# Reshaping a minibinder for a Nocardioides SRPBCC family protein

The starting design is a 75-residue helical minibinder that lays its third helix across an SRPBCC family protein from Nocardioides.

Starting design: NFFFDIDEEEIEFLTPEELLRFLRRMKRELERAMEEAEENIKDPEERERLKRRLLAIYYIALSVSIAVYYDMRNQ

Target: MPVVEVVLPVPPAAAFAYLADPRNRPAWQSSLRAVAEVVVPDGDPTAVGVTWTDVTAVPGVRPRLRTVVSEPGRRWAEVGELAGFSATLDLAFGPEPRGTRVVATFTVAGWGVGALLGRLAVVAVRSDLRRAGELMRTAGHE

Backbone model:
């Protein structure tokens, strides 16, 4: 199962609050232009049941996503569906002396080549998480 | 019933440059498959369903390509 690990320069609660809020996604996920149709049922944008659409750089590719796990400061997960493929991003947060260790698991359910590409896509998750870390560090420095 | 002849063992040999070449090849094959679907599948719903699946695979390949490219530039 493809897993990557990144250390972020903020405490677990802050890392969680940033990464689990879909409104922040376009800033740190390089493949996204925007998010749209964000539905926050109970006022908490990081909660289970929040849904949104990723507006990607590829016209016609607009996955719909849903938060399915939300344990503040500890674990967050989303499921996205597109064209018969289902993808899950699962983030586990652990404290570090200088920040937060995030262990990311990315899985793709679907047929053949999609599963293979899903294993390769963890490279993009690692790259995006590193970008998120830089953004969080910069915001903390002012 | 795959339109790509991909061997999982190939992943274990990929440098960043090899991975980008692989992904570029896959994108070209996806483009051909899109054209073939347009030409050969007469049922509009079946054709569009296949095209959406091909686009999803294309997006994944593009996203990995972008990330690999940025990682190489930051090394």
């Amino acid at each position: 199962m493809p897993v990557v690990e990144v250390v972020l320069p903020v405490p677990p609660a802050a890392a969680f609050a940033y990464l689990a809020d879909p409104r922040n996604r376009p800033a740190w996920q390089s493949s996204l232009r925007a998010v749209a149709e964000v539905v926050v049922p109970d006022g908490d944008p990081t909660a289970v049941g929040v849904t949104w659409t990723d507006v990607t750089a590829v016209p016609g590719v607009r996955p719909r996503l849903r938060t399915v796990v939300s344990e503040p400061g500890r674990r967050w997960a989303e499921v996205g569906e597109l064209a018969g493929f289902s993808a899950t991003l699962d983030l586990a947060f652990g404290p570090e002396p200088r920040g937060t260790r995030v262990v990311a698991t990315f899985t793709v359910a679907g047929w053949g080549v999609g599963a293979l590409l899903g294993r390769l896509a963890v490279v993009a998750v690692r790259s995006d998480l590193r970008r998120a870390g830089e953004l969080m560090r910069t915001a903390g420095h002012e | 019933n795959f339109f790509f002849d991909i061997d999982e063992e190939e992943i274990e040999f990929l440098t960043p440059e090899e991975l980008l070449r692989f992904l570029r090849r896959m994108k070209r094959e996806l483009e051909r498959a899109m054209e073939e679907a347009e030409e050969n599948i007469k049922d509009p719903e079946e054709r569009e369903r296949l095209k959406r699946r091909l686009l999803a695979i294309y997006y994944i390949a593009l996203s990995v390509s972008i990330a690999v490219y940025y990682d190489m530039r930051n090394q």

All structures and binding outcomes here are computed, not measured.

On binder helix 3, Tyr59 hydrogen-bonds to target Ser31, and Ala56 rests on target Leu82 and Phe85. Binder Ile57, Ile60, Val64 and Ala67 follow a hydrophobic target helix from Val113 to Ala124, which the binder's first two helices also touch.

Every swap is in the binder, and each variant is built on and compared with the incumbent, the best design so far.

## Tyr59Ser

Besides its hydrogen bond, Tyr59 lies against target Thr56, Val58 and Val61. What is Tyr59Ser likely to do to binding?

Likely diminish it greatly, and no reliable pose emerges. Serine keeps a hydroxyl but probably lacks the ring's reach and nonpolar surface.

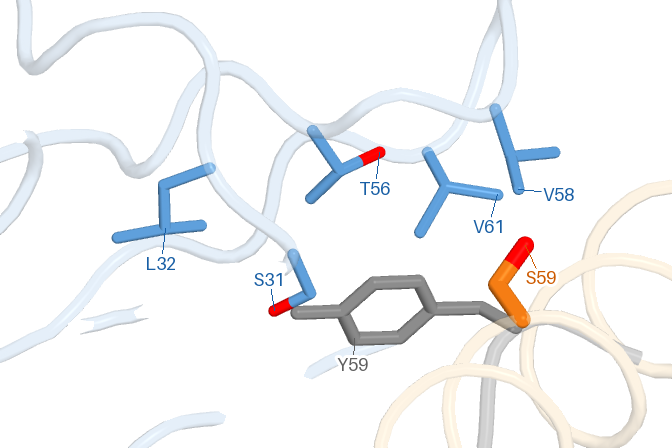
Tyr59Ser overlaid on the earlier pose, with the old side chain gray, the new one orange, and target Ser31, Thr56, Val58 and Val61 blue. In every panel, a dashed line is a polar contact in that particular model; a bond that most other predictions lack is treated as absent in the text.

## Glu8Pro and Ile57Met

Glu8, in helix 1, touches target Leu116, while Ile57 meets target Phe85, Val113 and Leu117. Does predicted binding go up, go down or stay flat with both swaps?

Far down. The binder's placement becomes uncertain, and this pair alone cannot show which swap is responsible.

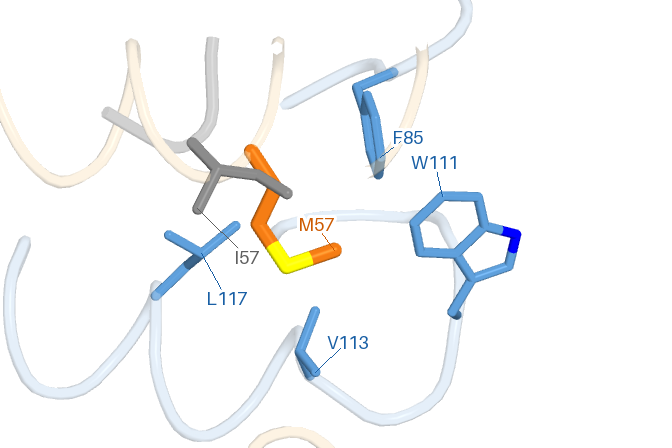
Ile57Met beside target Phe85, Trp111, Val113 and Leu117.

## Phe2Asn

Phe2, in the opening loop, only grazes target Trp111 and Val113. Is Phe2Asn predicted to outperform the incumbent?

No, it falls far short, without a dependable pose. Such light contacts do not explain so large a loss.

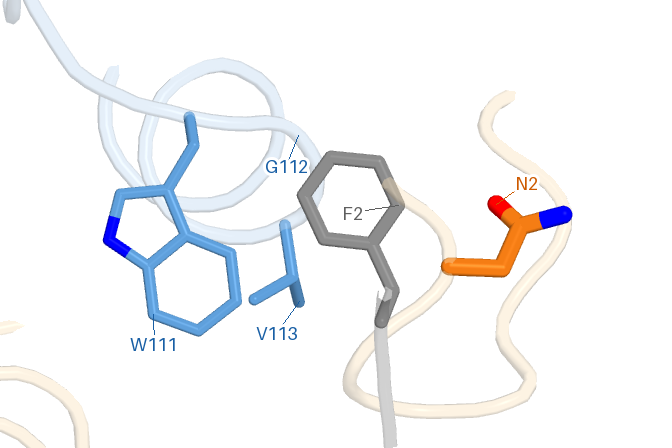
Phe2Asn overlaid on the earlier pose, near target Trp111, Gly112 and Val113.

## Arg52Lys, Val64Ala and Ala67Arg

Along helix 3, Arg52 brushes target Ala83, Val64 meets target Leu120 and Ala121, and Ala67 faces target Val123 and Ala124. Is the modelled effect of these swaps enhancing, neutral or detrimental?

Strongly detrimental, leaving no clear binding mode. A long, charged arginine may fit poorly in alanine's snug site, though its effect is not isolated.

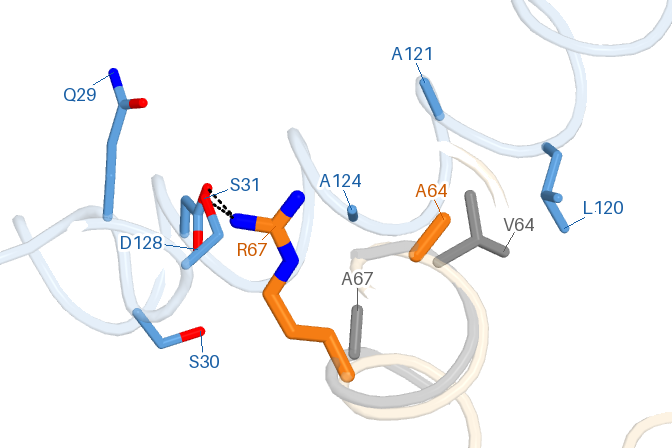
Ala67Arg and Val64Ala with target Ser31, Leu120, Ala121, Ala124 and Asp128.

## Phe3Leu and Asp71Ile

Loop residue Phe3 skims target Trp111, and Asp71 in helix 3 forms a salt bridge with target Arg126. What are these swaps likely to do to binding?

Likely weaken it sharply. No trustworthy pose results. Isoleucine cannot form a salt bridge, but the lost aromatic ring could also matter.

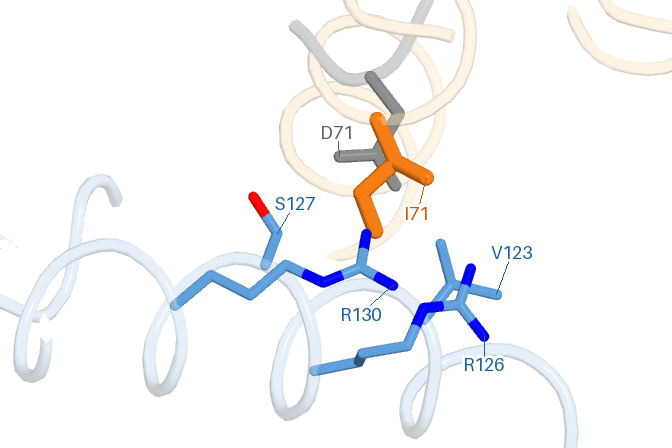
Asp71Ile overlaid on the earlier pose, near target Arg126, Ser127 and Arg130.

## Glu8Pro

Glu8 sets a charged side chain against target Leu116. Does Glu8Pro alone send predicted binding up or down, or leave it flat?

Far up, and this variant becomes the incumbent. Pro8 touches target Ala115 as well as Leu116. Binder Ile11 gains target Arg119, and binder Phe22 and Met26 reach target Leu120, although Ile57 loses target Val113 and Asp71 its bridge to target Arg126.

Proline plausibly steadies the start of helix 1 while offering a nonpolar ring. The result also implicates Ile57Met in the earlier pair's loss.

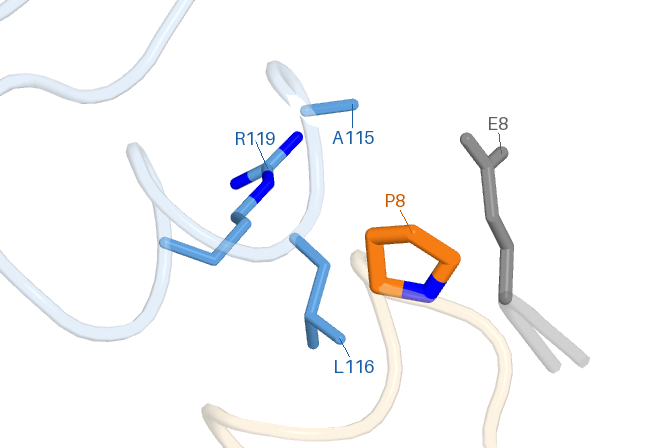
Glu8Pro beside target Ala115, Leu116 and Arg119.

## Ala67Gly

Ala67 now rests on target Ala124. Is Ala67Gly expected to bind better than the incumbent?

No, much worse. Gly67 only skims target Val123, Ala124 and Ser127. Elsewhere, contacts with target Val113 and Ala121 are gained, but some with target Leu117 and Leu120 disappear. Removing the methyl group probably leaves a gap and loosens helix 3.

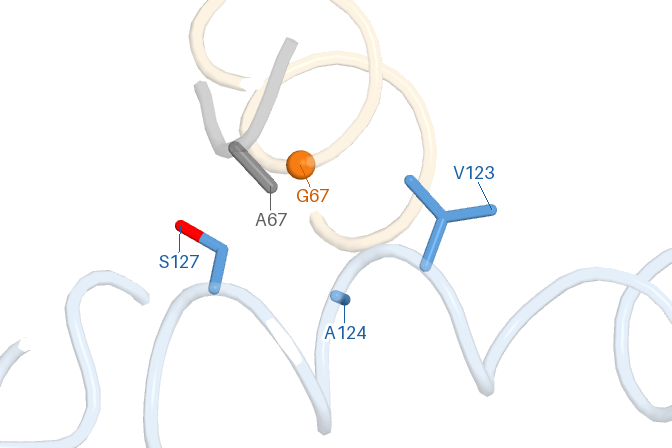
Ala67Gly opposite target Val123, Ala124 and Ser127.

## Ile57Met and Tyr70Asn

Ile57 sits against target Phe85 and Leu117, and Tyr70, late in helix 3, against target Arg131. Are these swaps enhancing, neutral or detrimental for predicted affinity?

Highly detrimental, with no settled pose. Methionine is already suspect in these surroundings, so the cost of losing the tyrosine is unclear.

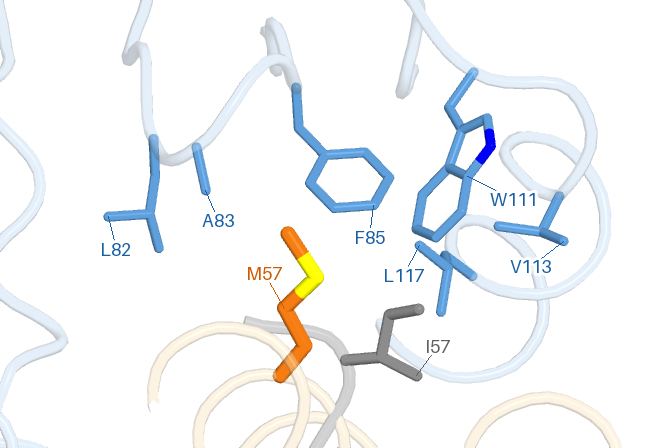
Ile57Met overlaid on the earlier pose, among target Phe85, Trp111, Val113 and Leu117.

## Pro8Arg and Tyr70Pro

Pro8 covers target Ala115 and Leu116, while Tyr70 leans on target Arg131. How is binding likely to respond to replacing both?

It likely drops steeply, and the placement is unreliable. The variant removes a helpful proline and puts another where it may disrupt helix 3. Either could be costly.

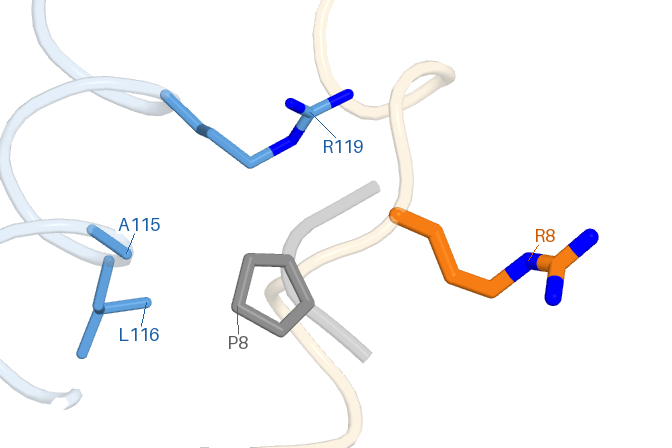
Pro8Arg near target Ala115, Leu116 and Arg119.

## Glu12Pro

Glu12, in helix 1, forms a salt bridge with target Arg119. Up, down or flat: where does Glu12Pro take computed binding?

Down, by a wide margin, with no convincing pose. Proline has neither the charge for that bridge nor a backbone amide hydrogen, so it may harm both contact and helix.

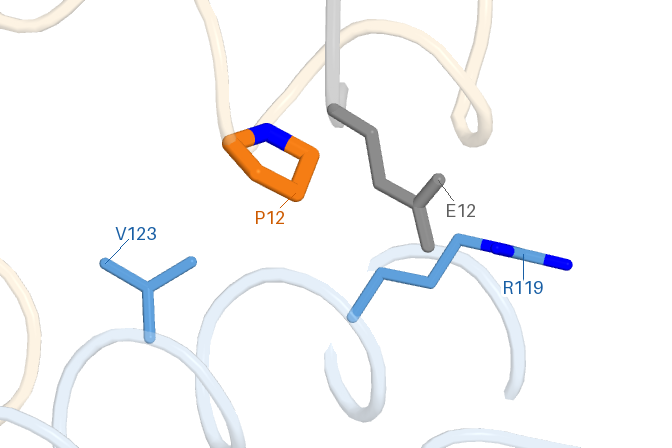
Glu12Pro beside target Arg119 and Val123.

## Ile57Asn

Ile57 nestles against target Phe85 and Leu117. Does Ile57Asn beat the incumbent in predicted binding?

No, it trails badly and cannot be placed with confidence. A polar amide probably finds too few hydrogen-bond partners in this oily patch.

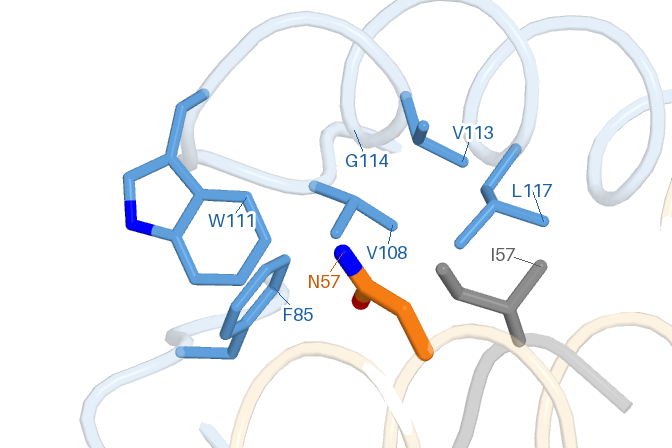
Ile57Asn among target Phe85, Val108, Trp111, Val113 and Leu117.

## Ile57Phe

Ile57Phe offers the same target pair, Phe85 and Leu117, an aromatic ring. Is the expected effect on affinity enhancing, neutral or detrimental?

Severely detrimental, again with an uncertain pose. Hydrophobicity alone seems insufficient, and the rigid ring may be too bulky.

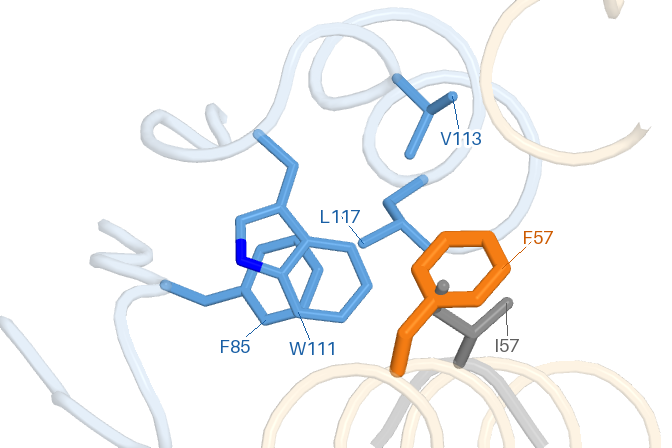
Ile57Phe with target Phe85, Trp111, Val113 and Leu117.

## Leu19Tyr and Phe22Ile

In helix 2, Leu19 grazes target Leu120 and Phe22 presses against it. What are these swaps likely to do to binding?

Likely reduce it substantially. Tyr19 reaches target Leu120 and Val123, and binder Ile6 gains target Leu116, but Ile22 makes no lasting contact. The additions may not offset the loss of Phe22, or either swap may disturb the binder's core.

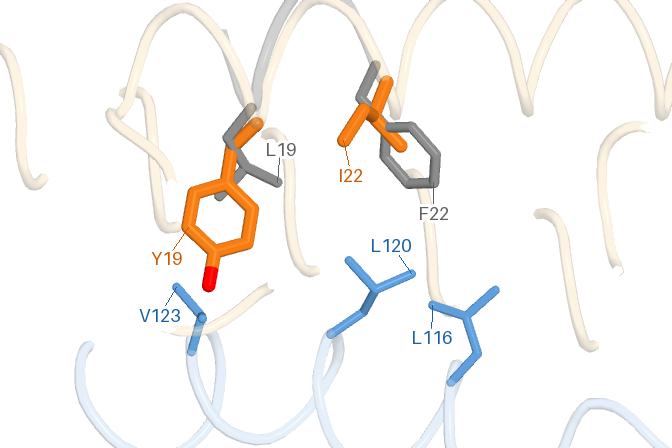
Leu19Tyr and Phe22Ile near target Leu116, Leu120 and Val123.

## Leu62Asn

Leu62, on helix 3, just brushes target Val58. With Leu62Asn, is predicted binding up, down or flat?

Roughly flat, so the incumbent stays. Asn62 makes the same glancing contact, and binder Leu23 picks up target Leu120. This position seems peripheral enough to accept a polar group.

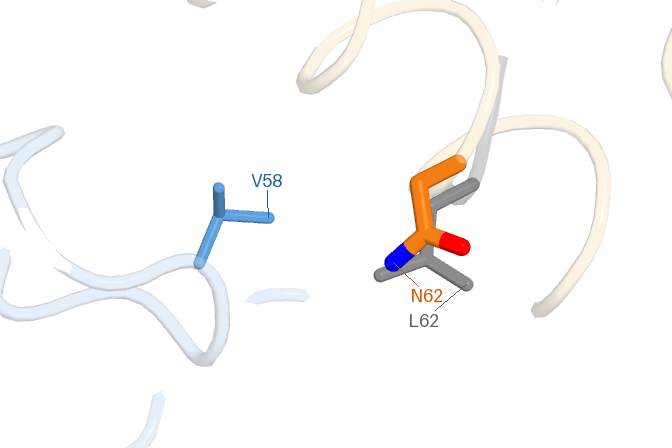
Leu62Asn beside target Val58.

## Phe3Ser, Ile57Met and Ala67Ile

Phe3 now has no persistent target contact, Ile57 touches target Phe85 and Leu117, and Ala67 meets target Ala124. Should this variant outperform the incumbent?

No, it is predicted to bind far worse, and its pose is unresolved. Isoleucine may crowd position 67, but the other swaps could contribute.

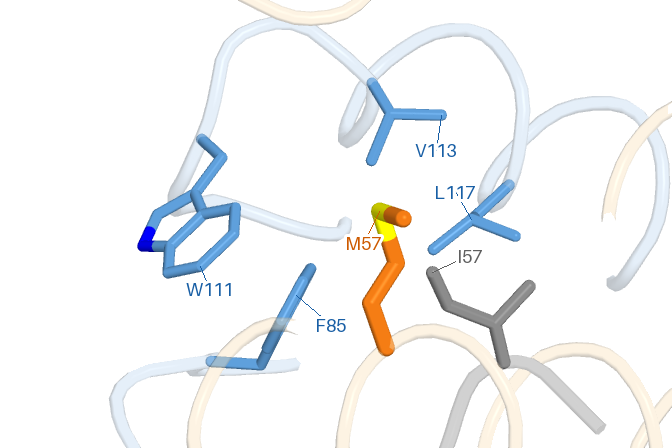
Ile57Met near target Phe85, Trp111, Val113 and Leu117.

## Lys27Met, Ile57Met and Val64Ala

Lys27, in helix 2, has no regular target partner. Ile57 contacts target Phe85 and Leu117, and Val64 target Leu120 and Val123. Is this combination enhancing, neutral or detrimental for modelled affinity?

Enhancing, and all three swaps are carried forward. Met57 keeps isoleucine's partners and adds target Trp111, while Ala64 keeps valine's. Met27 stays off the interface, and binder Leu23 gains target Leu120.

Ile57Met and Val64Ala have each appeared in losing variants, so context seems to matter. A smaller residue at 64 may let helix 3 settle to accommodate methionine, or Met27 may adjust the binder's own packing. No single swap can take the credit.

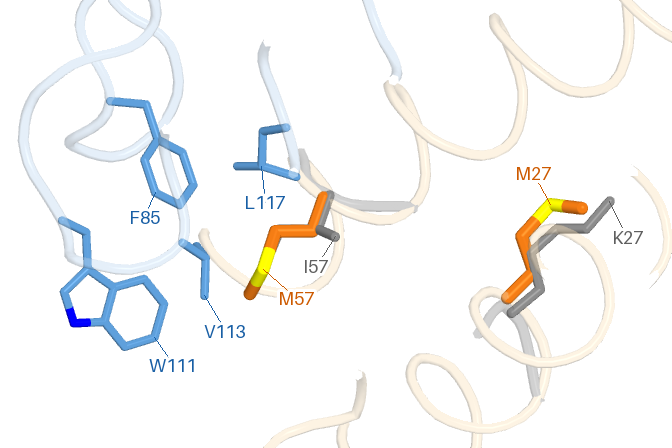
Ile57Met and Lys27Met, shown with target Phe85, Trp111, Val113 and Leu117.

## Phe4Leu and Ile60Val

Loop residue Phe4 lies on target Leu116, and Ile60 on target Leu117 and Ala121. What is trimming both likely to do to binding?

Likely enhance it, and both swaps join the incumbent. Val60 keeps its partners and adds target Leu120. Leu4 only grazes target Val113, while binder Phe3 takes over on target Leu116. Binder Arg53 and Met57 let go of target Trp111. Smaller side chains may allow closer seating, though neither swap is tested alone.

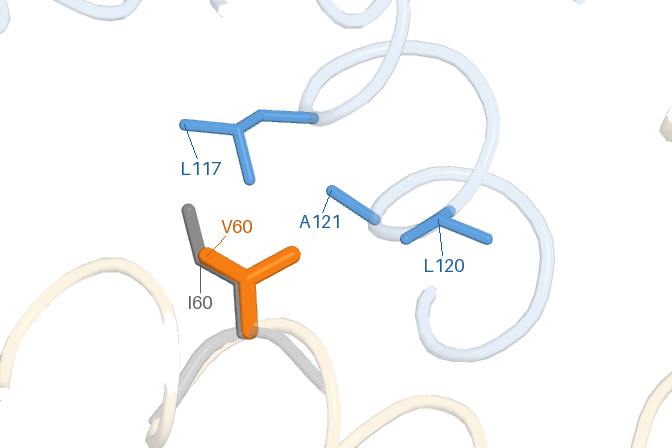
Ile60Val against target Leu117, Leu120 and Ala121.

## Leu55Ala

Leu55, on helix 3, meets Val58 and Val61 in a target loop. Does Leu55Ala move predicted binding up, down or neither?

Neither to any real extent, and the swap is not kept. Ala55 scarcely reaches those valines, while binder Ser63 gains a hydrogen bond to target Ser31. That bond may compensate, or the leucine may contribute little.

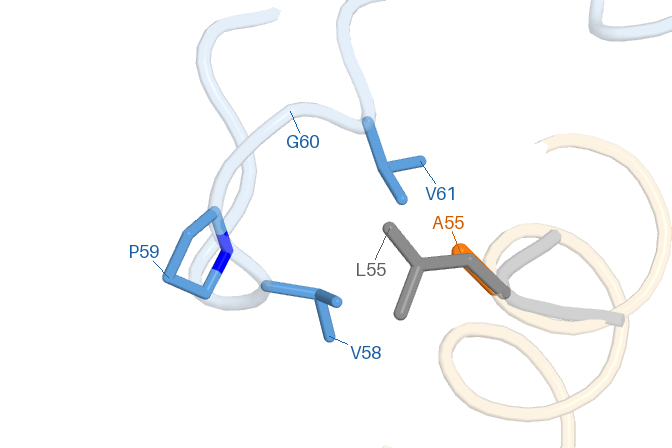
Leu55Ala beside target Val58, Pro59, Gly60 and Val61.

## Leu55Val, Tyr59Pro and Asp71Glu

Leu55 and Tyr59 share target Val58 and Val61, Tyr59 also engages target Ser31 and Thr56, and Asp71 now pairs with target Arg130. Is this variant predicted to outperform the incumbent?

No, it underperforms. Glu71 preserves the salt bridge, but Val55 only brushes the target loop. Pro59 keeps the valines while losing target Ser31 and Thr56. Binder Arg53 trades target Ala83 for Trp111, and Phe3 leaves target Leu116. Replacing tyrosine with a mid-helix proline is a plausible cause, though not an isolated one.

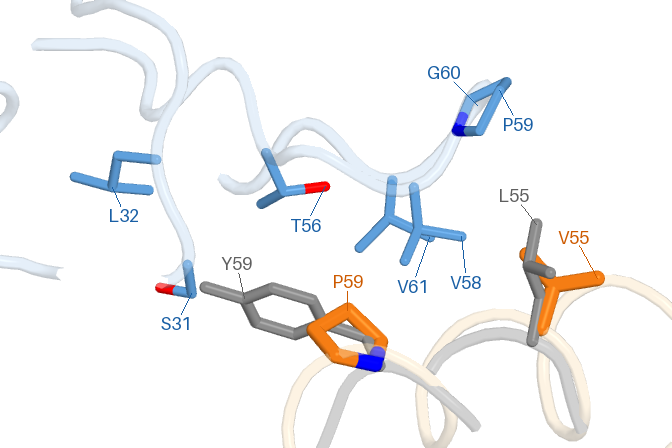
Tyr59Pro and Leu55Val with target Ser31, Thr56, Val58, Pro59 and Val61.

## Which design comes out best?

The best carries Phe4Leu, Glu8Pro, Lys27Met, Ile57Met, Ile60Val and Val64Ala. It is predicted to bind far better than the start, with a confidently modelled interface.

Final design: NFFLDIDPEEIEFLTPEELLRFLRRMMRELERAMEEAEENIKDPEERERLKRRLLAMYYVALSASIAVYYDMRNQ

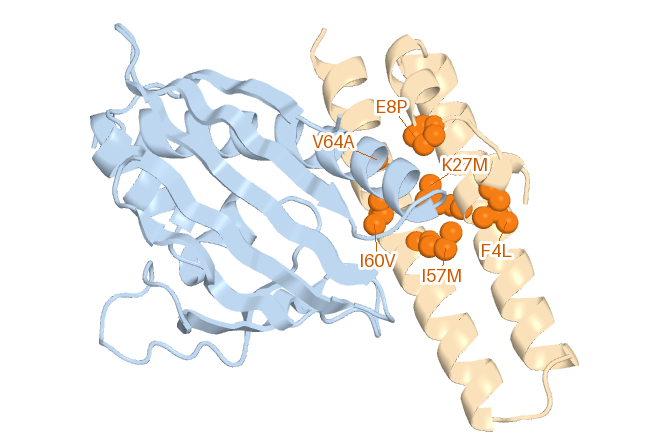
The final complex, with the target pale blue, the binder pale orange and the side chains changed from the start as orange spheres.

## What does this target want from a binder?

The predictions favor closely fitted nonpolar side chains along the target helix bearing Leu116, Leu117 and Leu120. Binder Pro8 is the clearest single gain, and Phe3, Ile6, Ile11, Phe22, Leu23 and Met26 help cover that surface. On binder helix 3, small residues suit it: valine at 60 and alanine at 64 and 67. Position 57, against target Phe85, does well with isoleucine, or with methionine when Ala64 and Met27 accompany it.

Around this core, the favored design keeps binder Tyr59 hydrogen-bonded to target Ser31 and Arg53 to the backbone of target Ala83, with acidic residues at 12 and 71 facing target Arg119 and Arg130. Binder positions 55 and 62 appear more forgiving.

The predictions argue against asparagine or phenylalanine at 57, serine at 59, glycine at 67, proline at 12 and asparagine at 2. Less directly, the combined swaps warn against bulk at 67, prolines within helix 3, and changing Leu19 and Phe22 together.